# Mutations in a nanobody directed at a DUF2635 domain-containing protein

The target is a DUF2635 domain-containing protein from Desulfovibrionales, and the sequence used may represent only one of its domains. The site combines a helix near the C-terminus with loops and a strand residue from the N-terminal half. The binder is a nanobody (VHH) of 124 residues. Nothing here is tested experimentally: all structures and all effects on binding come from computation.

Target sequence: MAQNTLYLKPAKGRVVRDPRDGKALPEHGKPVLATSYWTRRLRDGDVEKTTAQAVKKAEDALAKIAKEE

Starting nanobody: QVKLEESGGGLVQAGGSLRLSCAASERPGDNDNMAWFRQAPGAEREFVAVINWSSGSTYYADSVKGRFTISRDNAKVTVYLQMNNLKREDTAVYFCAVIRLPNYDDFSRARVYWGQGTQVTVSS

Backbone model:
């Protein structure tokens, strides 16, 4: 468990890329390290805080959709 | 009712590339996502990738990250799945879907509309 973890999602209508892998943040969010990069994105309104529970709920819902009728 | 038409499936050698297309008969709404799912022989259908139609934000299953790219062409009302560095494990029927959300990013209350599927076979 990362003690300095934030769960962030892009603000609505924004595409925000993670500099570590170059990929856009999922709309429902993902965990990131609480670096100065992400702290600035949060302060500037490019991303919003979410929770581990909300991210897992979204991921579980996509998995459930896949397995439905 | 929205109709989805997949194309681009086929036989490809391992390490190869293939691009799937899915045209929608109606433009997705502001909260709608388009997605790809797949079902391998004898397995449960699984999520592959999703793109929010209005924002373009994307999300991928861990098994395809770095190899697959979902994108959209707003003018053609079409979503694509670019599949690179294909592996035998990628062999499956690939289904396009429109995922309608009542609220932004609320997948738990989604209504889903499915395409007919297109076969992708990766040979060694």

Residues are numbered sequentially along each chain, without an antibody numbering scheme. In the starting model, the target helix presents L62, I65 and A66 to the binder's framework residues F37, F47 and W114 and its CDR3 residues I99, F107 and V112. Binder E44 forms a salt bridge with target K67, and binder R45 hydrogen-bonds to the backbone of target A66 and E68. CDR2 and CDR3 also reach the target loops around K12, G13, P26, E27 and H28.

All mutations are in the binder. Each mutant is built on, and compared with, the parent sequence, meaning the best design up to that point.

## Mutant 1: S108V

S108V in the binder is predicted to improve binding. The original serine, in CDR3, only grazes K57 and A61 of the target helix, whereas valine rests against target K57. A lysine has a long hydrocarbon stem beneath its charged tip, and a small branched side chain can cover such a surface better than a hydroxyl does. This added nonpolar contact is a plausible source of the gain, and V108 enters the parent sequence.

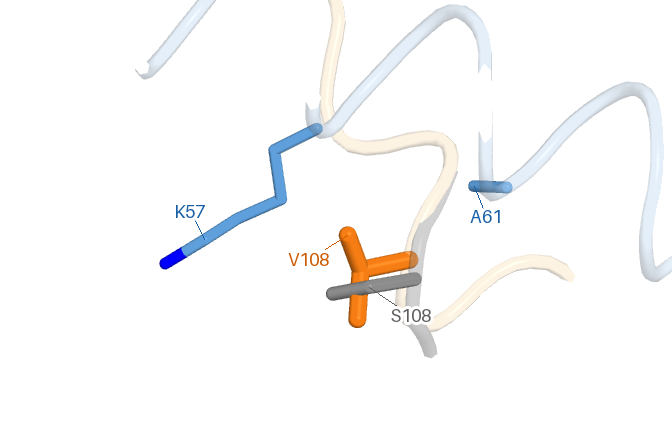
S108V beside target K57 and A61, with the old side chain in gray, the new one in orange and target residues in blue. Only one of the repeated predictions is pictured each time, with dashes for its possible hydrogen bonds; some don't hold up in repeat predictions, and the text doesn't count them.

## Mutant 2: N52S, Y104P and D105G

For the N52S/Y104P/D105G variant, predicted binding to the target improves. All three original residues touch target E27. In CDR2, serine keeps the hydrogen bond that N52 makes to this glutamate. In CDR3, proline stays against E27 but gives up the tyrosine's contact with target K12 and its hydrogen bond to the backbone of target P10. Glycine loses the aspartate's salt bridge to target K9 and a backbone hydrogen bond to E27, and only brushes target E27, H28 and A58.

The neighbours adjust as well. Binder S55 leaves target G13 and hydrogen-bonds to E27, binder N33 loses its hydrogen bond to E27, and binder F107 shifts from E27 to target H28. Removing an acid and some bulk from beside the glutamate may outweigh the lost bonds, although the three contributions cannot be separated. All three mutations are carried forward.

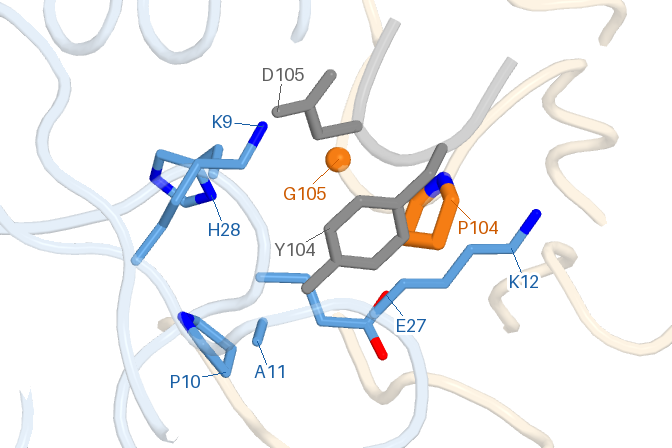
Y104P and D105G with target K9, P10, A11, K12, E27 and H28.

## Mutant 3: N33Q

The computed effect of N33Q on binding, judged against the parent sequence, is a reduction. This CDR1 position lies at the edge of target E27, and neither asparagine nor the longer glutamine makes more than a glancing contact. Binder F107 even gains contacts with target A58 and I65, so the interface offers no clear explanation for the decline. The parent sequence keeps N33.

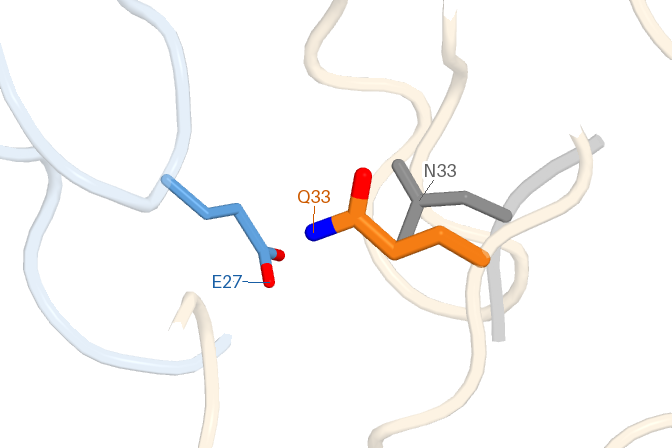
N33Q near target E27.

## Mutant 4: N33Q, S55R and I99L

Together, N33Q, S55R and I99L are predicted to strengthen binding. The most visible change is in CDR2, where the hydrogen bond from S55 to target E27 gives way to an arginine salt bridge, and the long side chain also lies against target G13 and V15. Q33 remains at the margin of E27. In CDR3, I99 lightly touches target L62 and I65, and leucine keeps only the light contact with L62. Binder F107 gains target A58, while binder S57 loses a hydrogen bond to the backbone of target L25.

Because N33Q alone is unfavorable, the gain probably comes from the other two mutations or from the combination. Arginine is chemically well matched to an acid bordered by nonpolar surface, but no mutant isolates it. All three pass into the parent sequence.

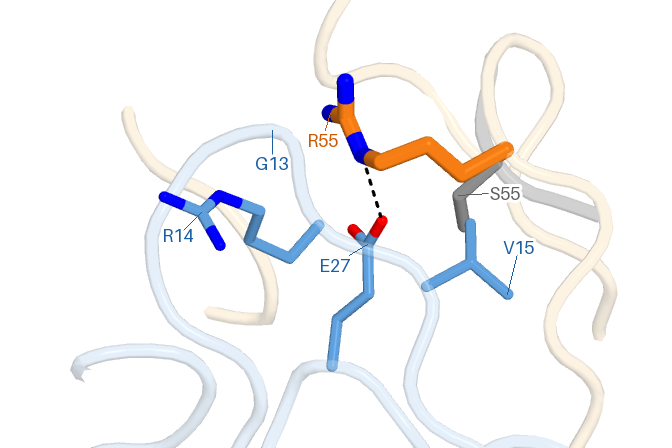
S55R with target G13, R14, V15 and E27.

## Mutant 5: G105I

For the G105I variant, modelled binding deteriorates sharply. Isoleucine presses against target E27 and H28, which glycine only skims. Around it, binder R55 loses target V15 and binder P104 loses E27, while binder S57, Y59 and Y60 pick up target E27, P26 and K23, respectively. The rearrangement suggests that a branched hydrophobic side chain crowds this polar spot, or that the CDR3 turn now needs the backbone freedom of glycine. G105 is retained.

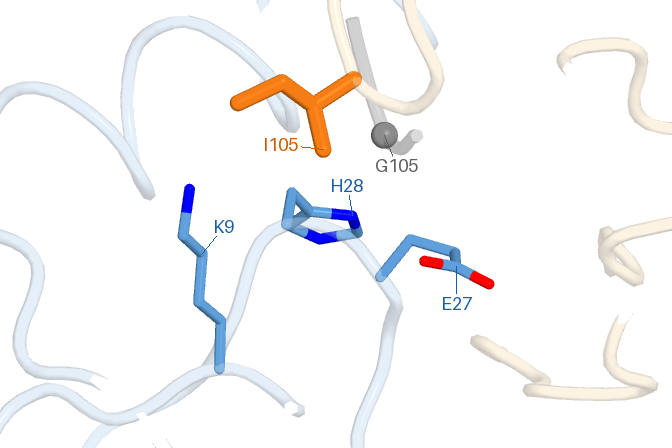
G105I with target K9, E27 and H28.

## Mutant 6: Q33H, R55V and F107T

The predicted effect of Q33H, R55V and F107T is a large reduction in binding. The mutant cannot be placed reliably on the target, so its contacts are unknown. Valine cannot reproduce the salt bridge from R55 to target E27, and threonine is much smaller than F107, which spans target H28, A58 and L62. Histidine replaces a glutamine that has little contact with E27. Weakening both the loop and helix contacts could account for the result, but no single mutation can be blamed, and none is kept.

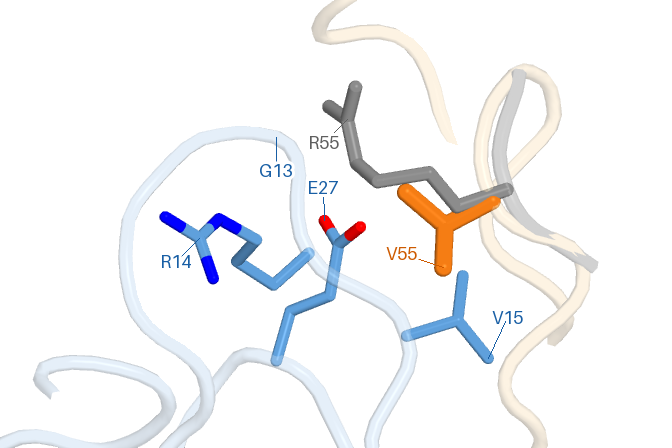
R55V, with the mutant laid onto the parent's pose, beside target G13, R14, V15 and E27.

## Mutant 7: Q33L

With Q33L in the binder, binding is computed to be far worse. Glutamine sits at the fringe of target E27, and leucine makes no consistent contact with the target at all. Binder R55 loses target G13 and binder P104 loses E27, although binder S57 gains a hydrogen bond to E27. Position 33 may help to arrange the surrounding loops, with a polar amide better suited than a hydrocarbon to the vicinity of the carboxylate. Q33 stays.

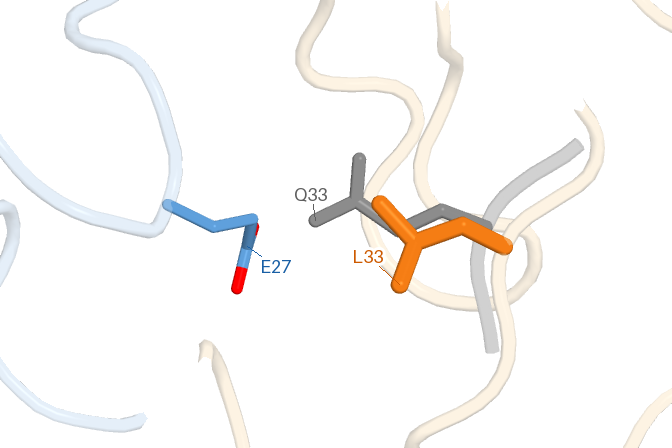
Q33L near target E27.

## Mutant 8: Y59F

For the Y59F variant, binding to the target is expected to improve. The binder's CDR2 tyrosine lies against target H28, E59 and L62 and donates a hydrogen bond to that glutamate. Phenylalanine preserves the ring contacts and drops the hydrogen bond. A partly buried hydroxyl must repay the cost of leaving water, and this one may not do so, which would make the ring the useful part of the residue. F59 joins the parent sequence.

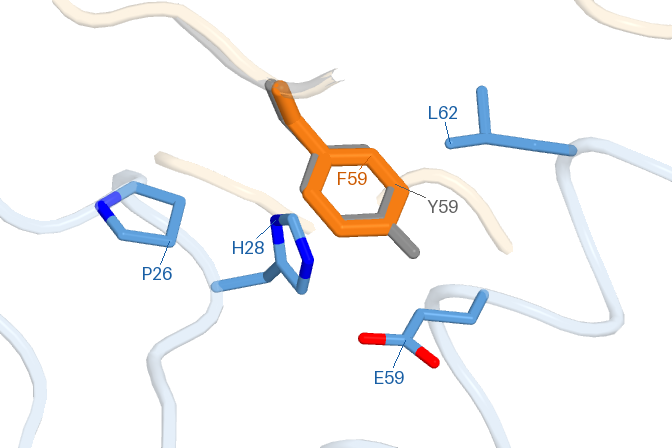
Y59F with target P26, H28, E59 and L62.

## Mutant 9: R55Q, P104N and G105H

Relative to the parent sequence, R55Q, P104N and G105H greatly reduce predicted binding. No dependable model of the complex emerges. All three parent residues border target E27: glutamine removes the charge that pairs with it, asparagine replaces the rigid proline resting on it, and histidine adds a ring where glycine has no side chain. Crowding at position 105 would be consistent with G105I, but any of the three could contribute. The parent sequence is unchanged.

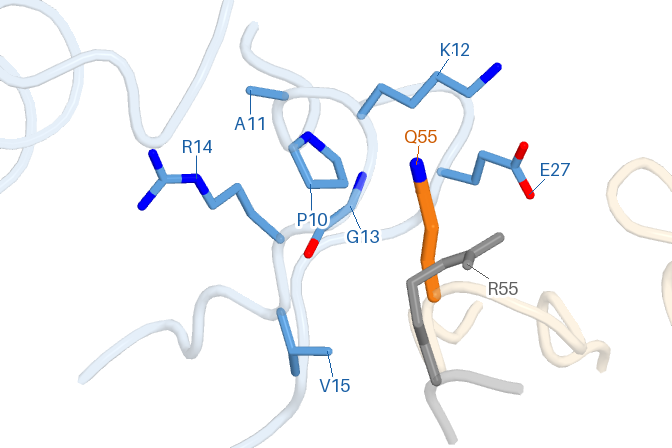
R55Q with target P10, K12, G13, R14, V15 and E27.

## Mutant 10: T58N, L99Y and G105E

The combination of T58N, L99Y and G105E is predicted to bind much more weakly, and its position on the target is uncertain. The parent residues make only slight contacts, T58 in CDR2 with target P26, L99 with target L62 and I65, and G105 with target E27, H28 and A58. Glutamate at 105 would bring both bulk and negative charge toward E27, and tyrosine at 99 may be too large beside the helix. These remain inferences, and all three mutations are discarded.

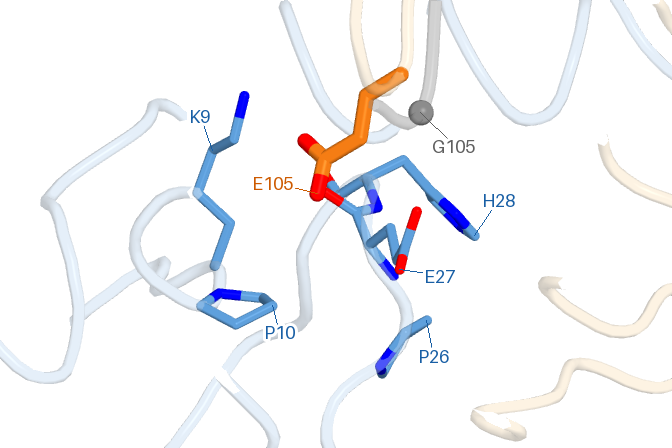
G105E, with the mutant laid onto the parent's pose, beside target K9, P10, P26, E27 and H28.

## Mutant 11: S57D

For the S57D variant, computed binding weakens. The CDR2 serine lies loosely along the target loop from A24 to E27. Aspartate fits more closely against target A24, L25 and P26 and hydrogen-bonds to the E27 backbone, and binder Q33 also gains a hydrogen bond to E27. However, the new carboxylate sits close to that of E27, and repulsion between them probably outweighs the added contacts. S57 is retained.

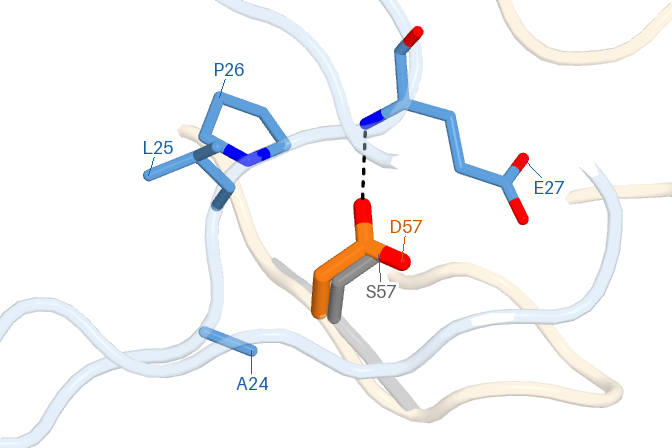
S57D with target A24, L25, P26 and E27.

## Mutant 12: S52H, S57W and V112W

The modelled effect of S52H, S57W and V112W is a severe loss of binding. In the parent, S52 hydrogen-bonds to target E27, S57 skirts the loop from target A24 to E27, and V112 in CDR3 contacts target I65. Each small residue becomes a bulky aromatic one, and no trustworthy binding geometry is found. Overfilling of one or more positions is a reasonable interpretation. None of these mutations is carried forward.

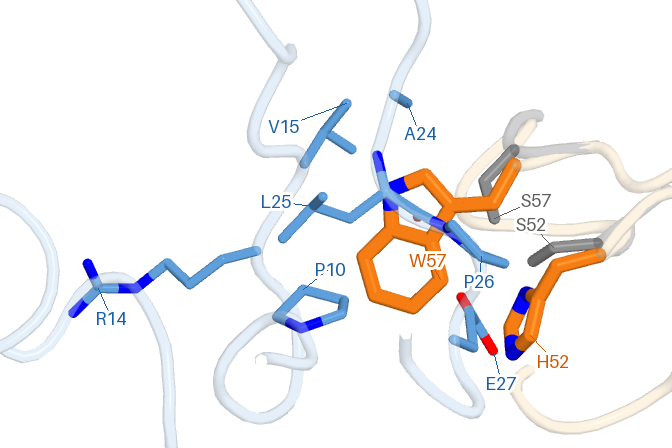
S57W and S52H, with the mutant laid onto the parent's pose, beside target V15, A24, L25, P26 and E27.

## Mutant 13: S57E

S57E in the binder is predicted to worsen binding substantially. Glutamate contacts target A24 and L25 more firmly than serine does but, like aspartate, brings a negative charge close to target E27. Binder R55 leaves target G13, touching target P10 and hydrogen-bonding to the R14 backbone, while binder Q33 gains a hydrogen bond to E27. The two acidic substitutions together point to charge repulsion, perhaps compounded here by the shift of the arginine. The parent sequence keeps its serine.

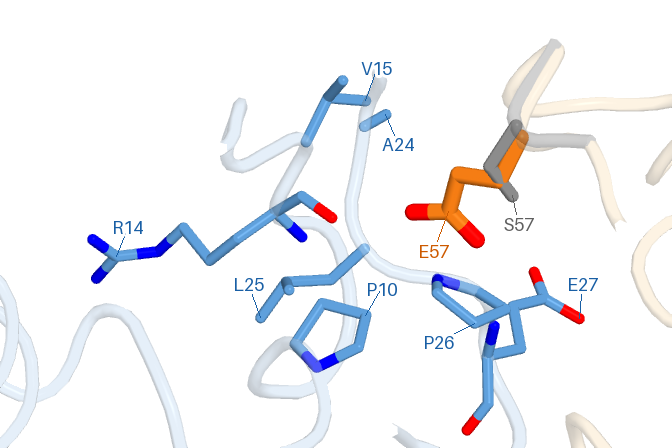
S57E with target P10, R14, A24, L25 and E27.

## Mutant 14: V112M

For the V112M variant, predicted binding falls steeply. Valine and methionine both lie against target I65, so the contacts do not explain the difference. The compact, branched valine may support the base of CDR3 better than a long, flexible side chain does. V112 is retained.

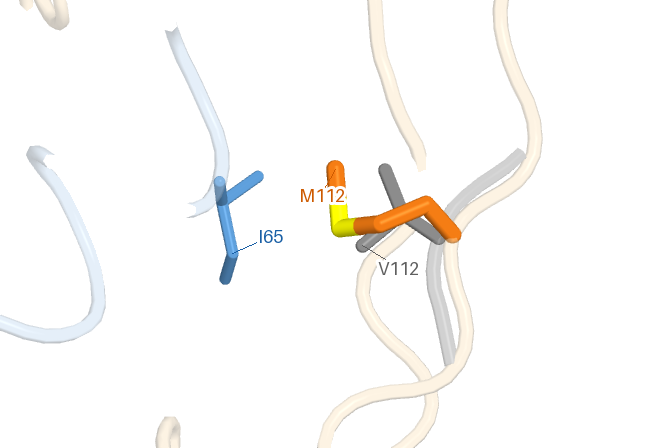
V112M beside target I65.

## Mutant 15: R55F, F59W and L99F

Judged against the parent sequence, R55F, F59W and L99F cause a large drop in computed binding. The model does not settle on a credible complex. Phenylalanine at 55 forfeits the salt bridge to target E27, tryptophan enlarges the ring that fits against target H28, E59 and L62, and phenylalanine at 99 adds bulk near target L62 and I65. Lost charge pairing and crowding are both possible causes. All three mutations are set aside.

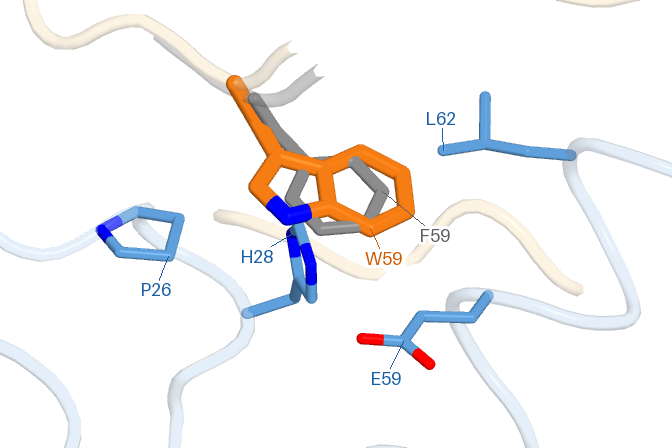
F59W with target P26, H28, E59 and L62.

## Mutant 16: S57A

With S57A in the binder, predicted binding holds about steady. Alanine makes the same faint contacts with target A24, L25, P26 and E27 as serine, and binder F59 gains a contact with P26. The hydroxyl therefore seems dispensable, which fits the view that the acidic substitutions suffer from what they add. With no clear advantage for alanine, S57 remains.

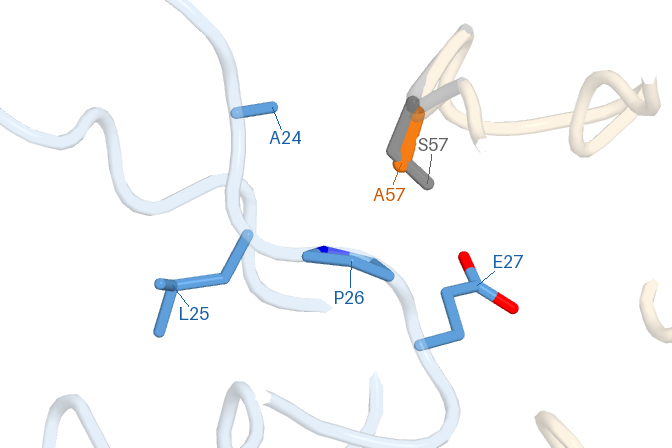
S57A with target A24, L25, P26 and E27.

## The final design and what the target favors

The best design is mutant 8, which carries N33Q, N52S, S55R, Y59F, I99L, Y104P, D105G and S108V. It is predicted to bind far better than the starting nanobody, and its interface is modelled with confidence.

Final sequence: QVKLEESGGGLVQAGGSLRLSCAASERPGDNDQMAWFRQAPGAEREFVAVISWSRGSTFYADSVKGRFTISRDNAKVTVYLQMNNLKREDTAVYFCAVLRLPNPGDFVRARVYWGQGTQVTVSS

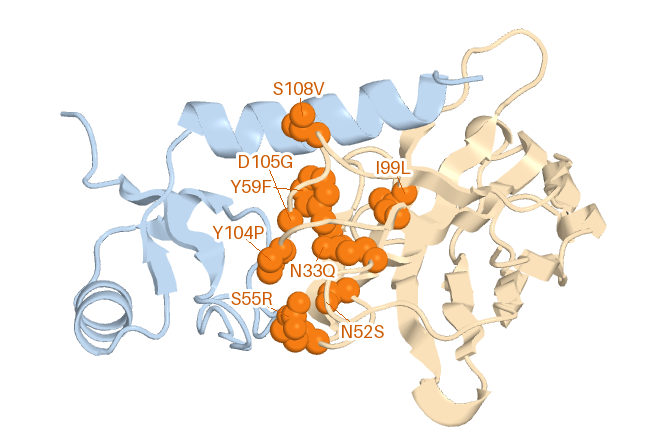
The final complex, with the target in pale blue, the binder in pale orange and side chains that differ from the start as orange spheres.

The predictions favor a binder that covers the target helix with nonpolar side chains. Binder F47, F59 and F107 gather around target L62, binder F37, V112 and W114 meet target I65, and binder V108 rests on target K57. Single mutations support phenylalanine over tyrosine at binder position 59, valine over serine at 108 and valine over methionine at 112. Binder E44 and R45 keep their polar contacts at the end of the helix, although neither is varied here.

On the loop side, the predictions favor surrounding target E27 with a small hydrogen-bond donor at binder position 52, arginine at 55, proline at 104 and glycine at 105, with the caveat that these residues all arrive in combinations. Binder position 57 appears to suit a small, uncharged residue, and position 33 a polar amide. The models argue against acids at 57, leucine at 33 and bulk at 105, and, less directly, against replacing R55 or adding several large aromatic residues at once. Extra contacts do not by themselves improve predicted binding when they crowd E27 or bring a like charge beside it.